The target is a DUF4440 domain-containing protein from Microcystis, and the sequence used here may be just one domain of it. Its binding site spans exposed strands that mix charged, polar and hydrophobic side chains, along with neighbouring helices and loops. Everything said here about structures and binding comes from computational prediction, and none of it has been measured.

Target sequence: MEKFLLKLSHADAPPIQNPQSKMGYSLMESSDHAKIRSVFEEVYPTNVRERDLSAYADMYTKDALWMAPGVPDRSGIAEIVEGFAEQIAQNDIDPIFTAEEIKVMGDFGYVIGISRATIRPKDGSPSRSVKFRALWLMKKEQDVWKISRQIWNNKPE

The starting design is a 67-residue minibinder with two helices: MKKLSKKELESHLDFAVLDFINRSEALREDGGRMSESTRKRLERLIERAKREAIRYYAQIKAIEAAE

The predicted pose of the binder on its target:
Amino acid sequence: MEKFLLKLSHADAPPIQNPQSKMGYSLMESSDHAKIRSVFEEVYPTNVRERDLSAYADMYTKDALWMAPGVPDRSGIAEIVEGFAEQIAQNDIDPIFTAEEIKVMGDFGYVIGISRATIRPKDGSPSRSVKFRALWLMKKEQDVWKISRQIWNNKPE
Amino acid sequence: MKKLSKKELESHLDFAVLDFINRSEALREDGGRMSESTRKRLERLIERAKREAIRYYAQIKAIEAAE
């Protein structure tokens, strides 16, 4: 009990400062900018954590390219879903995505950011933390922002 | 739910604790650039990880007490 509680106390999150009072709301929140941020920071990591293959597939354009580290590239929705299914068959994955740069150019845009993931291998190996740098090229199709090209790789500390 | 072995519970506990740590650090380091909805989601998931860790820990201790 004591040692377990110490683990949780060492990691206690500080209270969040309310950044909304210091940030100009209108400067950060174009409709397209906010939609891209939501896919990167909320929709994608939720679909990964919940292992939702259908919702995962819906995030991609039909001709998307998926460039995951350490495995062959995959093209098109069927191959991408298969690649994702392989990853979650072998691991529980809990990612945190934070956007660092978002640009919108009409129906095209990109996001660059960081992913922090907790990974539990199902083969009994210890859980680990990994940090990735990600770049997503995105296209707006019928008012929905989808991933067209996606690459990520390990980010050194 | 299927009963987990002590080793499986320890694996899940390890994951929950590490997830709690990683999410707490992300909130501390990156929270100022997150959207409000992202911060609220992160706070919920921090609390979920804490509850999961406590639950797995209690199950492990129950097994140990029966040994």
């Amino acid at each position: 009990m004591e040692k377990f509680l110490l683990k949780l106390s060492h990691a206690d999150a500080p209270p969040i400062q309310n950044p909304q009072s210091k940030m100009g709301y209108s400067l950060m929140e174009s409709s397209d900018h906010a939609k891209i941020r939501s896919v990167f920071e909320e929709v994608y990591p939720t679909n990964v954590r919940e292992r939702d293959l259908s919702a995962y597939a819906d995030m991609y354009t039909k001709d998307a390219l998926w460039m995951a580290p350490g495995v062959p590239d995959r093209s098109g929705i069927a191959e991408i879903v298969e690649g994702f299914a392989e990853q979650i068959a072998q691991n529980d994955i809990d990612p945190i995505f934070t956007a660092e740069e978002i640009k919108v150019m009409g129906d095209f845009g990109y996001v660059i950011g960081i992913s922090r993931a907790t990974i539990r291998p199902k083969d009994g190996s210890p859980s680990r933390s990994v940090k990735f740098r990600a770049l997503w090229l995105m296209k707006k199709e019928q008012d929905v922002w989808k991933i067209s090209r996606q690459i990520w790789n390990n980010k050194p500390e | 739910m299927k009963k987990l072995s002590k080793k499986e519970l320890e694996s899940h506990l390890d994951f929950a604790v590490l997830d709690f740590i990683n999410r707490s650090e992300a909130l501390r380091e990156d929270g100022g650039r997150m959207s409000e909805s992202t911060r609220k989601r992160l706070e919920r998931l921090i609390e979920r990880a804490k509850r999961e860790a406590i639950r797995y820990y209690a199950q492990i201790k129950a097994i140990e007490a029966a040994e």

Mutations are always in the binder. Each mutant is made from, and compared with, the best design so far, called the incumbent.

How does R23N alter the way the binder recognises the target? Predicted recognition improves greatly. Arg23, on the binder's first helix, forms a salt bridge with target Asp94 but also sits near the like charge of target Arg49. Asparagine hydrogen-bonds to Asp94 and still rests against target Ile96, so the gain plausibly comes from keeping a polar partner while shedding the repulsion. Binder Leu42 also reaches Ile96, although binder Phe15 loses contact with Asp94. This mutant becomes the incumbent.

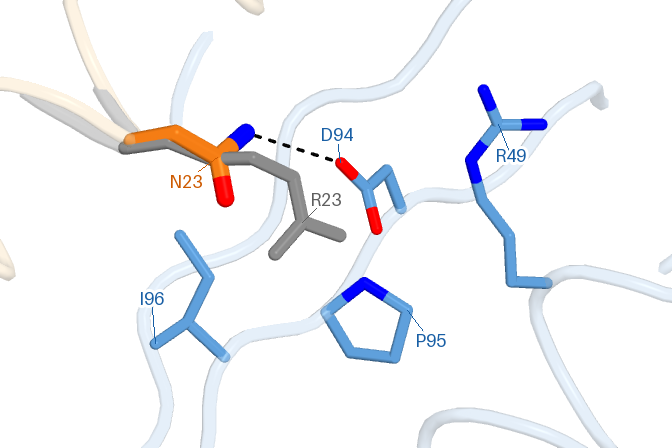
R23N beside target Arg49, Asp94 and Ile96, with the old side chain in gray, the new one in orange and target residues in blue. These views use one predicted model apiece and draw its polar contacts as dashes; the text follows the consensus of the predictions, so the two can differ.

What does R41M + E52L do to the strength of the complex? It is predicted to weaken it severely, leaving no reliable binding pose. On the binder's second helix, Arg41 lies against target Pro45 and hydrogen-bonds to target Thr46, while Glu52 only grazes target Arg49. Two charged side chains become hydrophobic, and methionine cannot replace that hydrogen bond, but either mutation could be responsible. The pair is dropped.

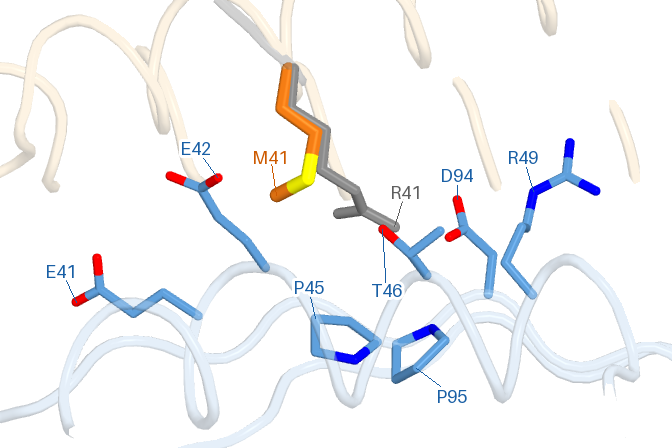
R41M, overlaid on the incumbent's pose, near target Pro45, Thr46 and Arg49.

Would N22W hurt how this binder sticks to the target? Yes, it is predicted to hurt badly, and no convincing complex forms in the model. Binder Asn22 hydrogen-bonds to Thr118 on a target strand. Tryptophan is probably too bulky to sit there and make the same bond. Asn22 stays.

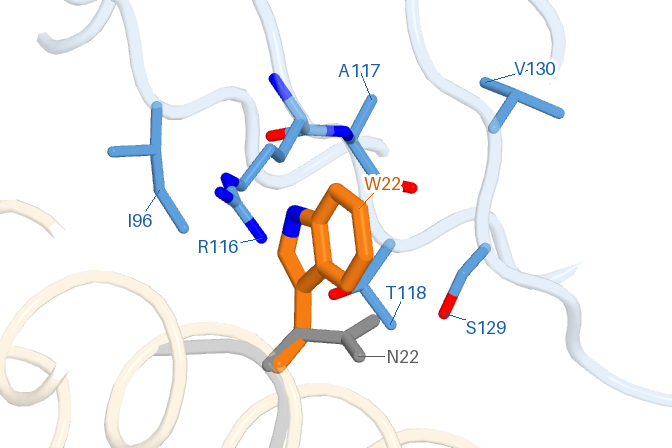
N22W, overlaid on the incumbent's pose, near target Arg116, Thr118 and Ser129.

How does A53P look for binding? Very poor: the prediction no longer settles on a trustworthy pose. Binder Ala53 only brushes target Leu5 and Leu8, so little direct contact is at stake. Proline lacks the backbone hydrogen that a helix needs, and it likely distorts the binder's second helix. Alanine is kept.

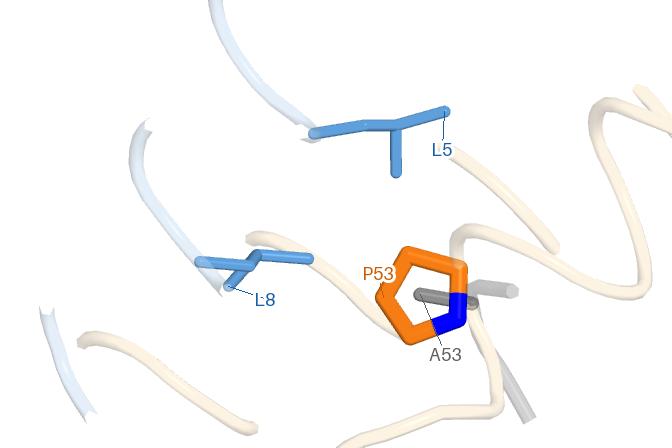
A53P, overlaid on the incumbent's pose, near target Leu5 and Leu8.

How does D19S + I54L change recognition of the target? It improves in the prediction. Binder Asp19 hydrogen-bonds to target Thr118 but presses against target Asp94, another negative charge. Serine hydrogen-bonds to Asp94 instead and stays in contact with Thr118. On the second helix, Leu54 meets target Ser9, where Ile54 has no consistent partner. Binder Phe15 also regains Asp94, and binder Arg41 pairs with target Glu42. Relief of charge repulsion is a plausible cause, though the two mutations cannot be credited separately. Both enter the incumbent.

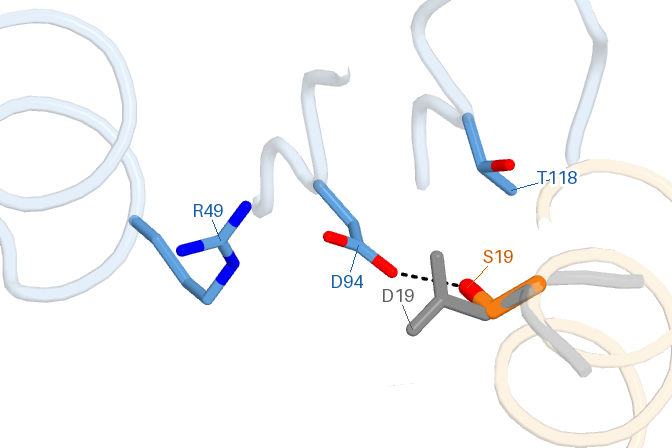
D19S beside target Arg49, Asp94 and Thr118.

What does N23L do to the strength of the complex? The model has it much weaker, with no dependable pose. Binder Asn23 hydrogen-bonds to target Asp94 and touches target Ile96. Leucine is similar in size and could suit Ile96, but offers the carboxylate nothing. Since both arginine and asparagine engage Asp94, this position seems to need a hydrogen-bond donor. Asn23 remains.

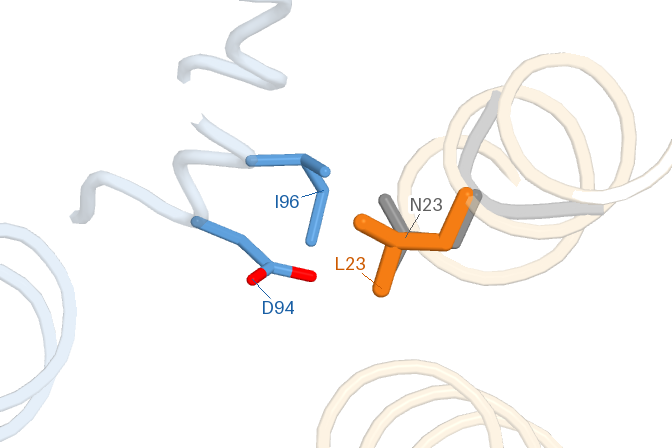
N23L, overlaid on the incumbent's pose, near target Asp94 and Ile96.

Would T38R hurt the binder's hold on the target? Yes, the predicted harm is large, and the binder cannot be placed with confidence. Binder Thr38, near the start of the second helix, hydrogen-bonds to target Glu41 and Glu42, the latter through the backbone as well. A positive charge might seem a natural match for two glutamates, but arginine is probably too long for such a close fit. The mutation is discarded.

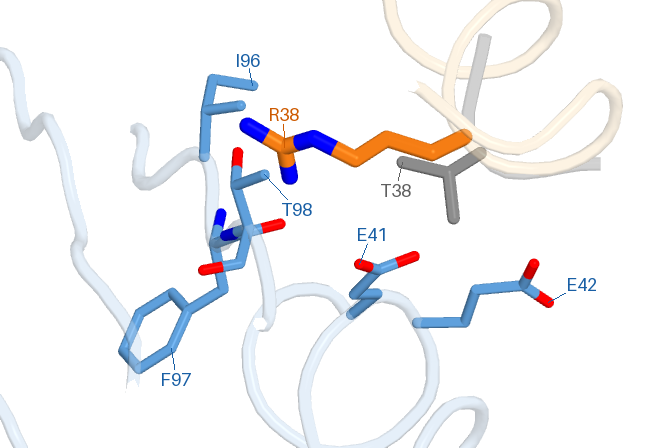
T38R, overlaid on the incumbent's pose, near target Glu41, Glu42 and Phe97.

How does D14N look for binding? Predicted binding deteriorates sharply, and no credible pose emerges. Binder Asp14 hydrogen-bonds to the backbone of Ser127 in a target loop. Asparagine has nearly the same shape and can also form hydrogen bonds, so the contacts do not explain the size of the loss, though the negative charge may matter. Asp14 is retained.

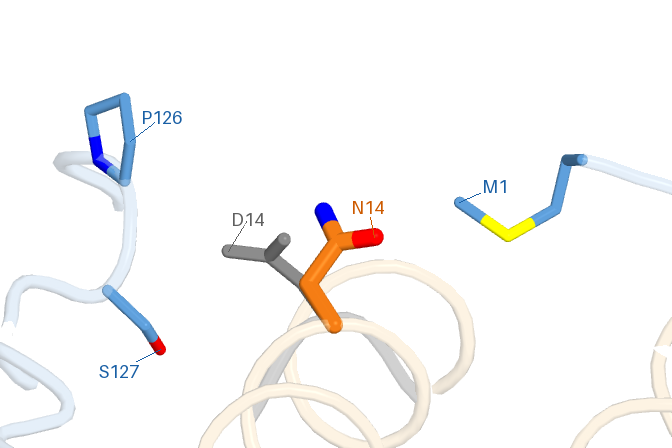
D14N, overlaid on the incumbent's pose, near target Pro126 and Ser127.

How does T38S alter the way the binder recognises the target? Modelled recognition improves. Serine keeps all of threonine's contacts with target Glu41 and Glu42, and the gains appear elsewhere: binder Phe15 reaches target Ser127, binder Glu25 forms a salt bridge with target Arg116, and binder Arg41 hydrogen-bonds to target Thr46. Losing a methyl group may let the binder settle more closely, which would also fit the result with arginine. This mutant is the new incumbent.

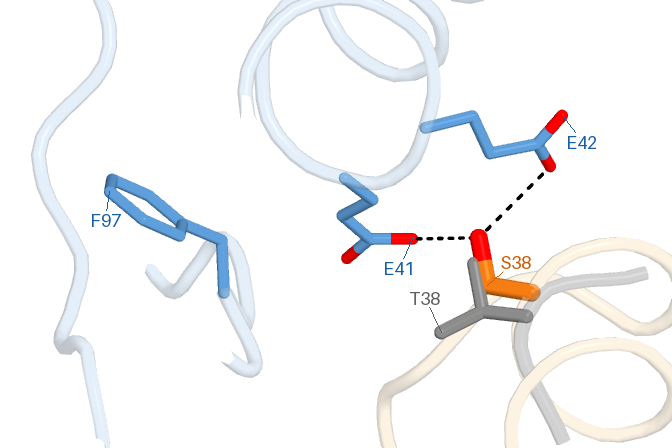
T38S beside target Glu41, Glu42 and Phe97.

What does L18W + L54I do to the strength of the complex? It weakens the predicted complex. Binder Leu18 nestles against target Thr118, Ser127 and Arg128, whereas tryptophan only skims this patch. Binder Phe15 and Ser19 lose their contacts with Ser127 and Thr118 respectively, despite some new contacts nearby. Position 54 touches target Ser9 with either side chain, so the tryptophan is the likelier cause, although it is not tested alone. Neither mutation is kept.

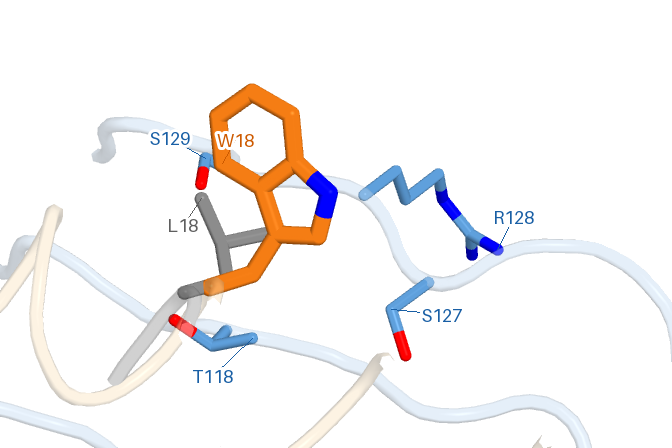
L18W beside target Thr118, Ser127, Arg128 and Ser129.

Would S19Y + Y57K hurt how this binder sticks? Yes, the prediction is far worse. Tyrosine at binder position 19 still hydrogen-bonds to target Asp94, but binder Phe15 comes away from target Asp92 and Asp94, and binder Asn22 loses its bond to target Thr118, which suggests crowding. Meanwhile, binder Tyr57 lies against target Glu2 and Leu5 and hydrogen-bonds to Glu2, and lysine keeps no lasting contact. Both mutations may contribute, and the incumbent stands.

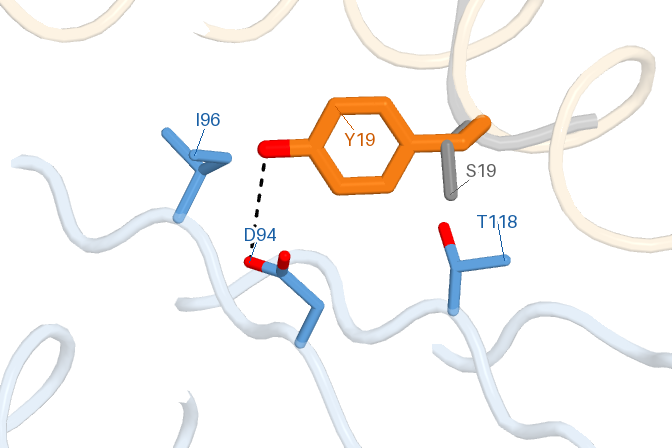
S19Y beside target Asp94, Ile96 and Thr118.

How does F20W look for binding? Very poor in the model, which finds no reliable arrangement for the two proteins. Binder Phe20 makes a hydrophobic contact with Leu8 on a target helix. Tryptophan is also aromatic, but its larger double ring may not fit the same space. Phe20 stays.

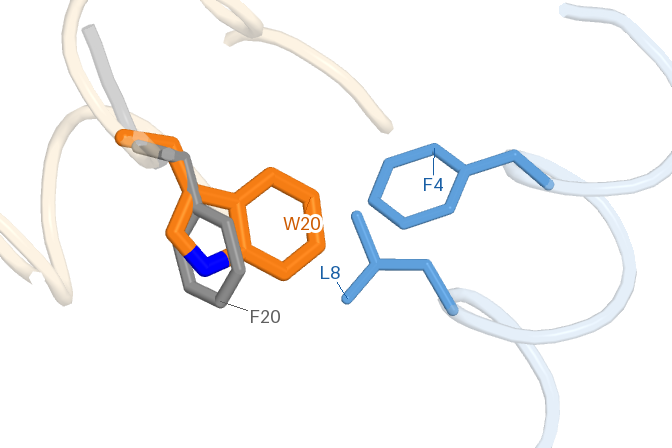
F20W, overlaid on the incumbent's pose, near target Phe4 and Leu8.

How does S11Y affect recognition of the target? Predicted recognition worsens. Binder Ser11 hydrogen-bonds to target Arg120. Tyrosine instead leans on Arg120 and target Gly124, and bonds to the backbone of target Pro121. However, binder His12 loses Arg120, and binder Phe15 loses target Ile119 and Ser127. The ring seems to win its own contacts at its neighbours' expense, and serine is kept.

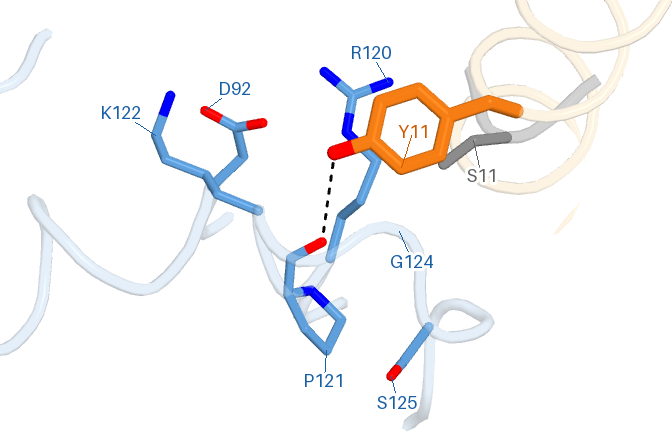
S11Y beside target Arg120, Pro121 and Gly124.

What does E43D do to the strength of the complex? Nothing notable, according to the prediction. Binder Glu43 has only glancing contact with target Pro15 and Asn18, and the shorter aspartate has no regular partner. The charge is preserved and little is lost at this edge of the interface. The incumbent keeps Glu43.

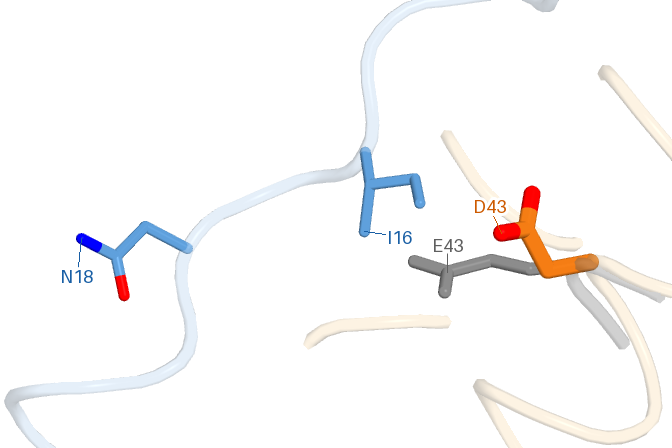
E43D near target Ile16 and Asn18.

Would S19N + D30F hurt the binder's grip? Yes, it is predicted to hurt a great deal. Binder Asn19 hydrogen-bonds to both target Asp94 and Thr118, but binder Phe15 and Asn23 lose their contacts with Asp94. Phenylalanine at binder position 30 touches target Thr98, as aspartate does, yet gives up the salt bridge to target Arg116. Binder Ala26 also leaves target Ile96. This mutant alone cannot apportion the loss, and it is set aside.

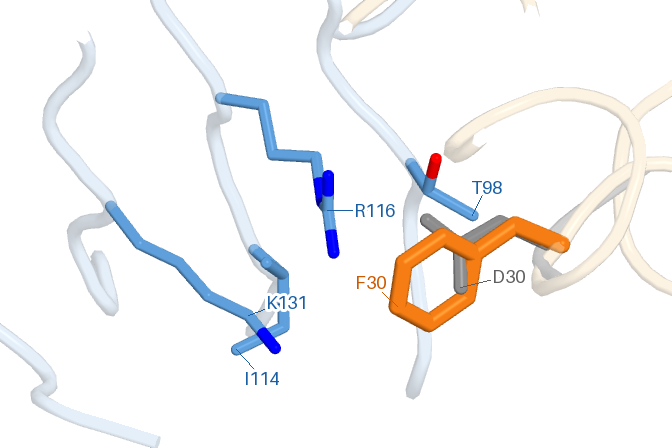
D30F beside target Thr98, Ile114 and Arg116.

How does L18I + K50D look for binding? Very poor: the computed complex has no dependable pose. Isoleucine branches closer to the backbone than binder Leu18 and may fit less well against target Thr118, Ser127 and Arg128. Binder Lys50 lies along target Leu8 and hydrogen-bonds to the backbone of target Ala11, roles that a short, negative aspartate is unlikely to fill. Either change could be the cause, and neither is adopted.

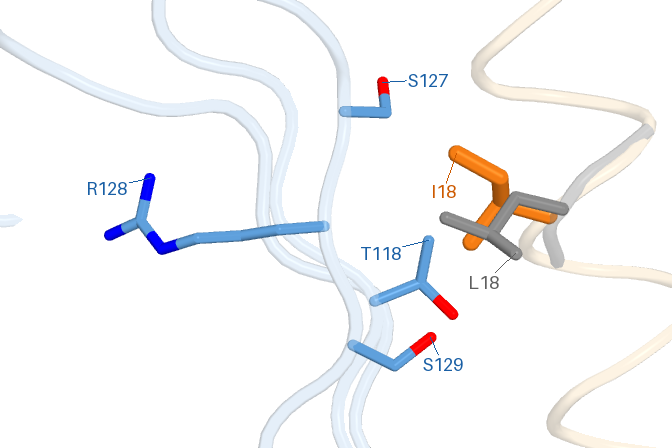
L18I, overlaid on the incumbent's pose, near target Thr118, Ser127 and Arg128.

How does S19N on its own alter recognition? It worsens in the prediction. Compared with binder Ser19, asparagine adds a hydrogen bond to target Thr118, but binder Phe15 and Asn23 again lose target Asp94, and binder Arg41 loses its bond to target Thr46. The larger side chain appears to displace its neighbours. The drop is smaller than with S19N + D30F, suggesting that D30F does harm of its own there. Ser19 stays.

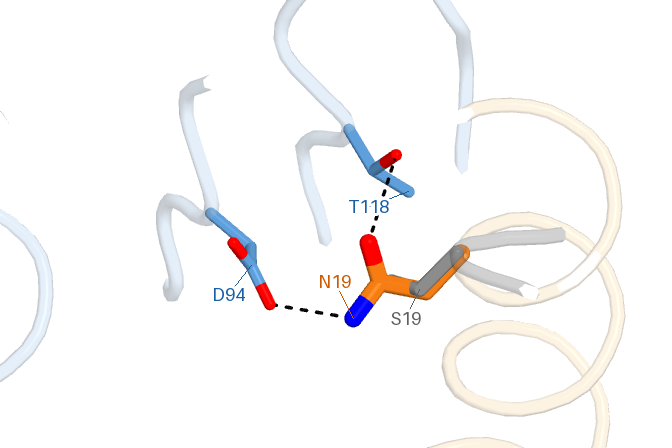
S19N beside target Asp94 and Thr118.

The best design overall carries D19S + R23N + T38S + I54L and is predicted to bind far better than the starting design, with a confidently modelled interface.

Final sequence: MKKLSKKELESHLDFAVLSFINNSEALREDGGRMSESSRKRLERLIERAKREALRYYAQIKAIEAAE

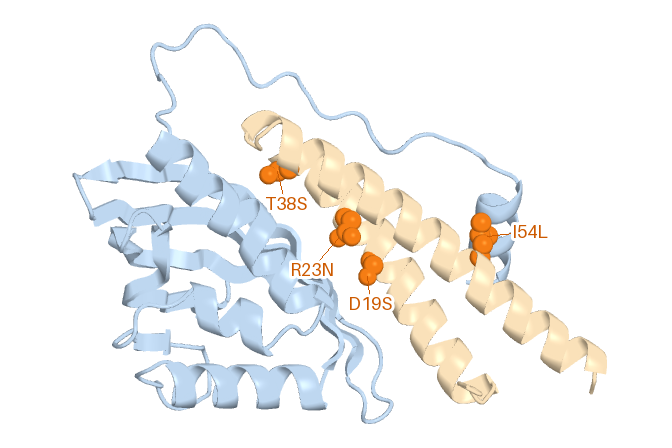
The whole final complex, with the target in pale blue, the binder in pale orange and the side chains that differ from the start as orange spheres.

What does this target want from a binder? Along the strands, the predictions favor compact, neutral hydrogen-bonding side chains: binder Ser19 and Asn23 for target Asp94, and binder Asn22 for target Thr118. Beside them, binder Phe15 and Leu18 supply the packing, binder Ser11 and Asp14 hold target Arg120 and Ser127, and binder Glu25 and Asp30 offer negative charge to target Arg116.

Against the target's helices, the predictions favor a small hydroxyl at binder position 38 for Glu41 and Glu42, and phenylalanine at position 20 for Leu8. Binder Arg41, Lys50, Leu54 and Tyr57 also make contacts worth preserving, though they are changed only in pairs.

The predictions argue against like charges near target Arg49 and Asp94, a purely hydrophobic side chain at binder position 23, loss of the charge at position 14, and proline within the second helix. They also consistently disfavor added bulk at binder positions 11, 19, 20, 22 and 38, where a larger side chain seems to cost more than any new contact it makes.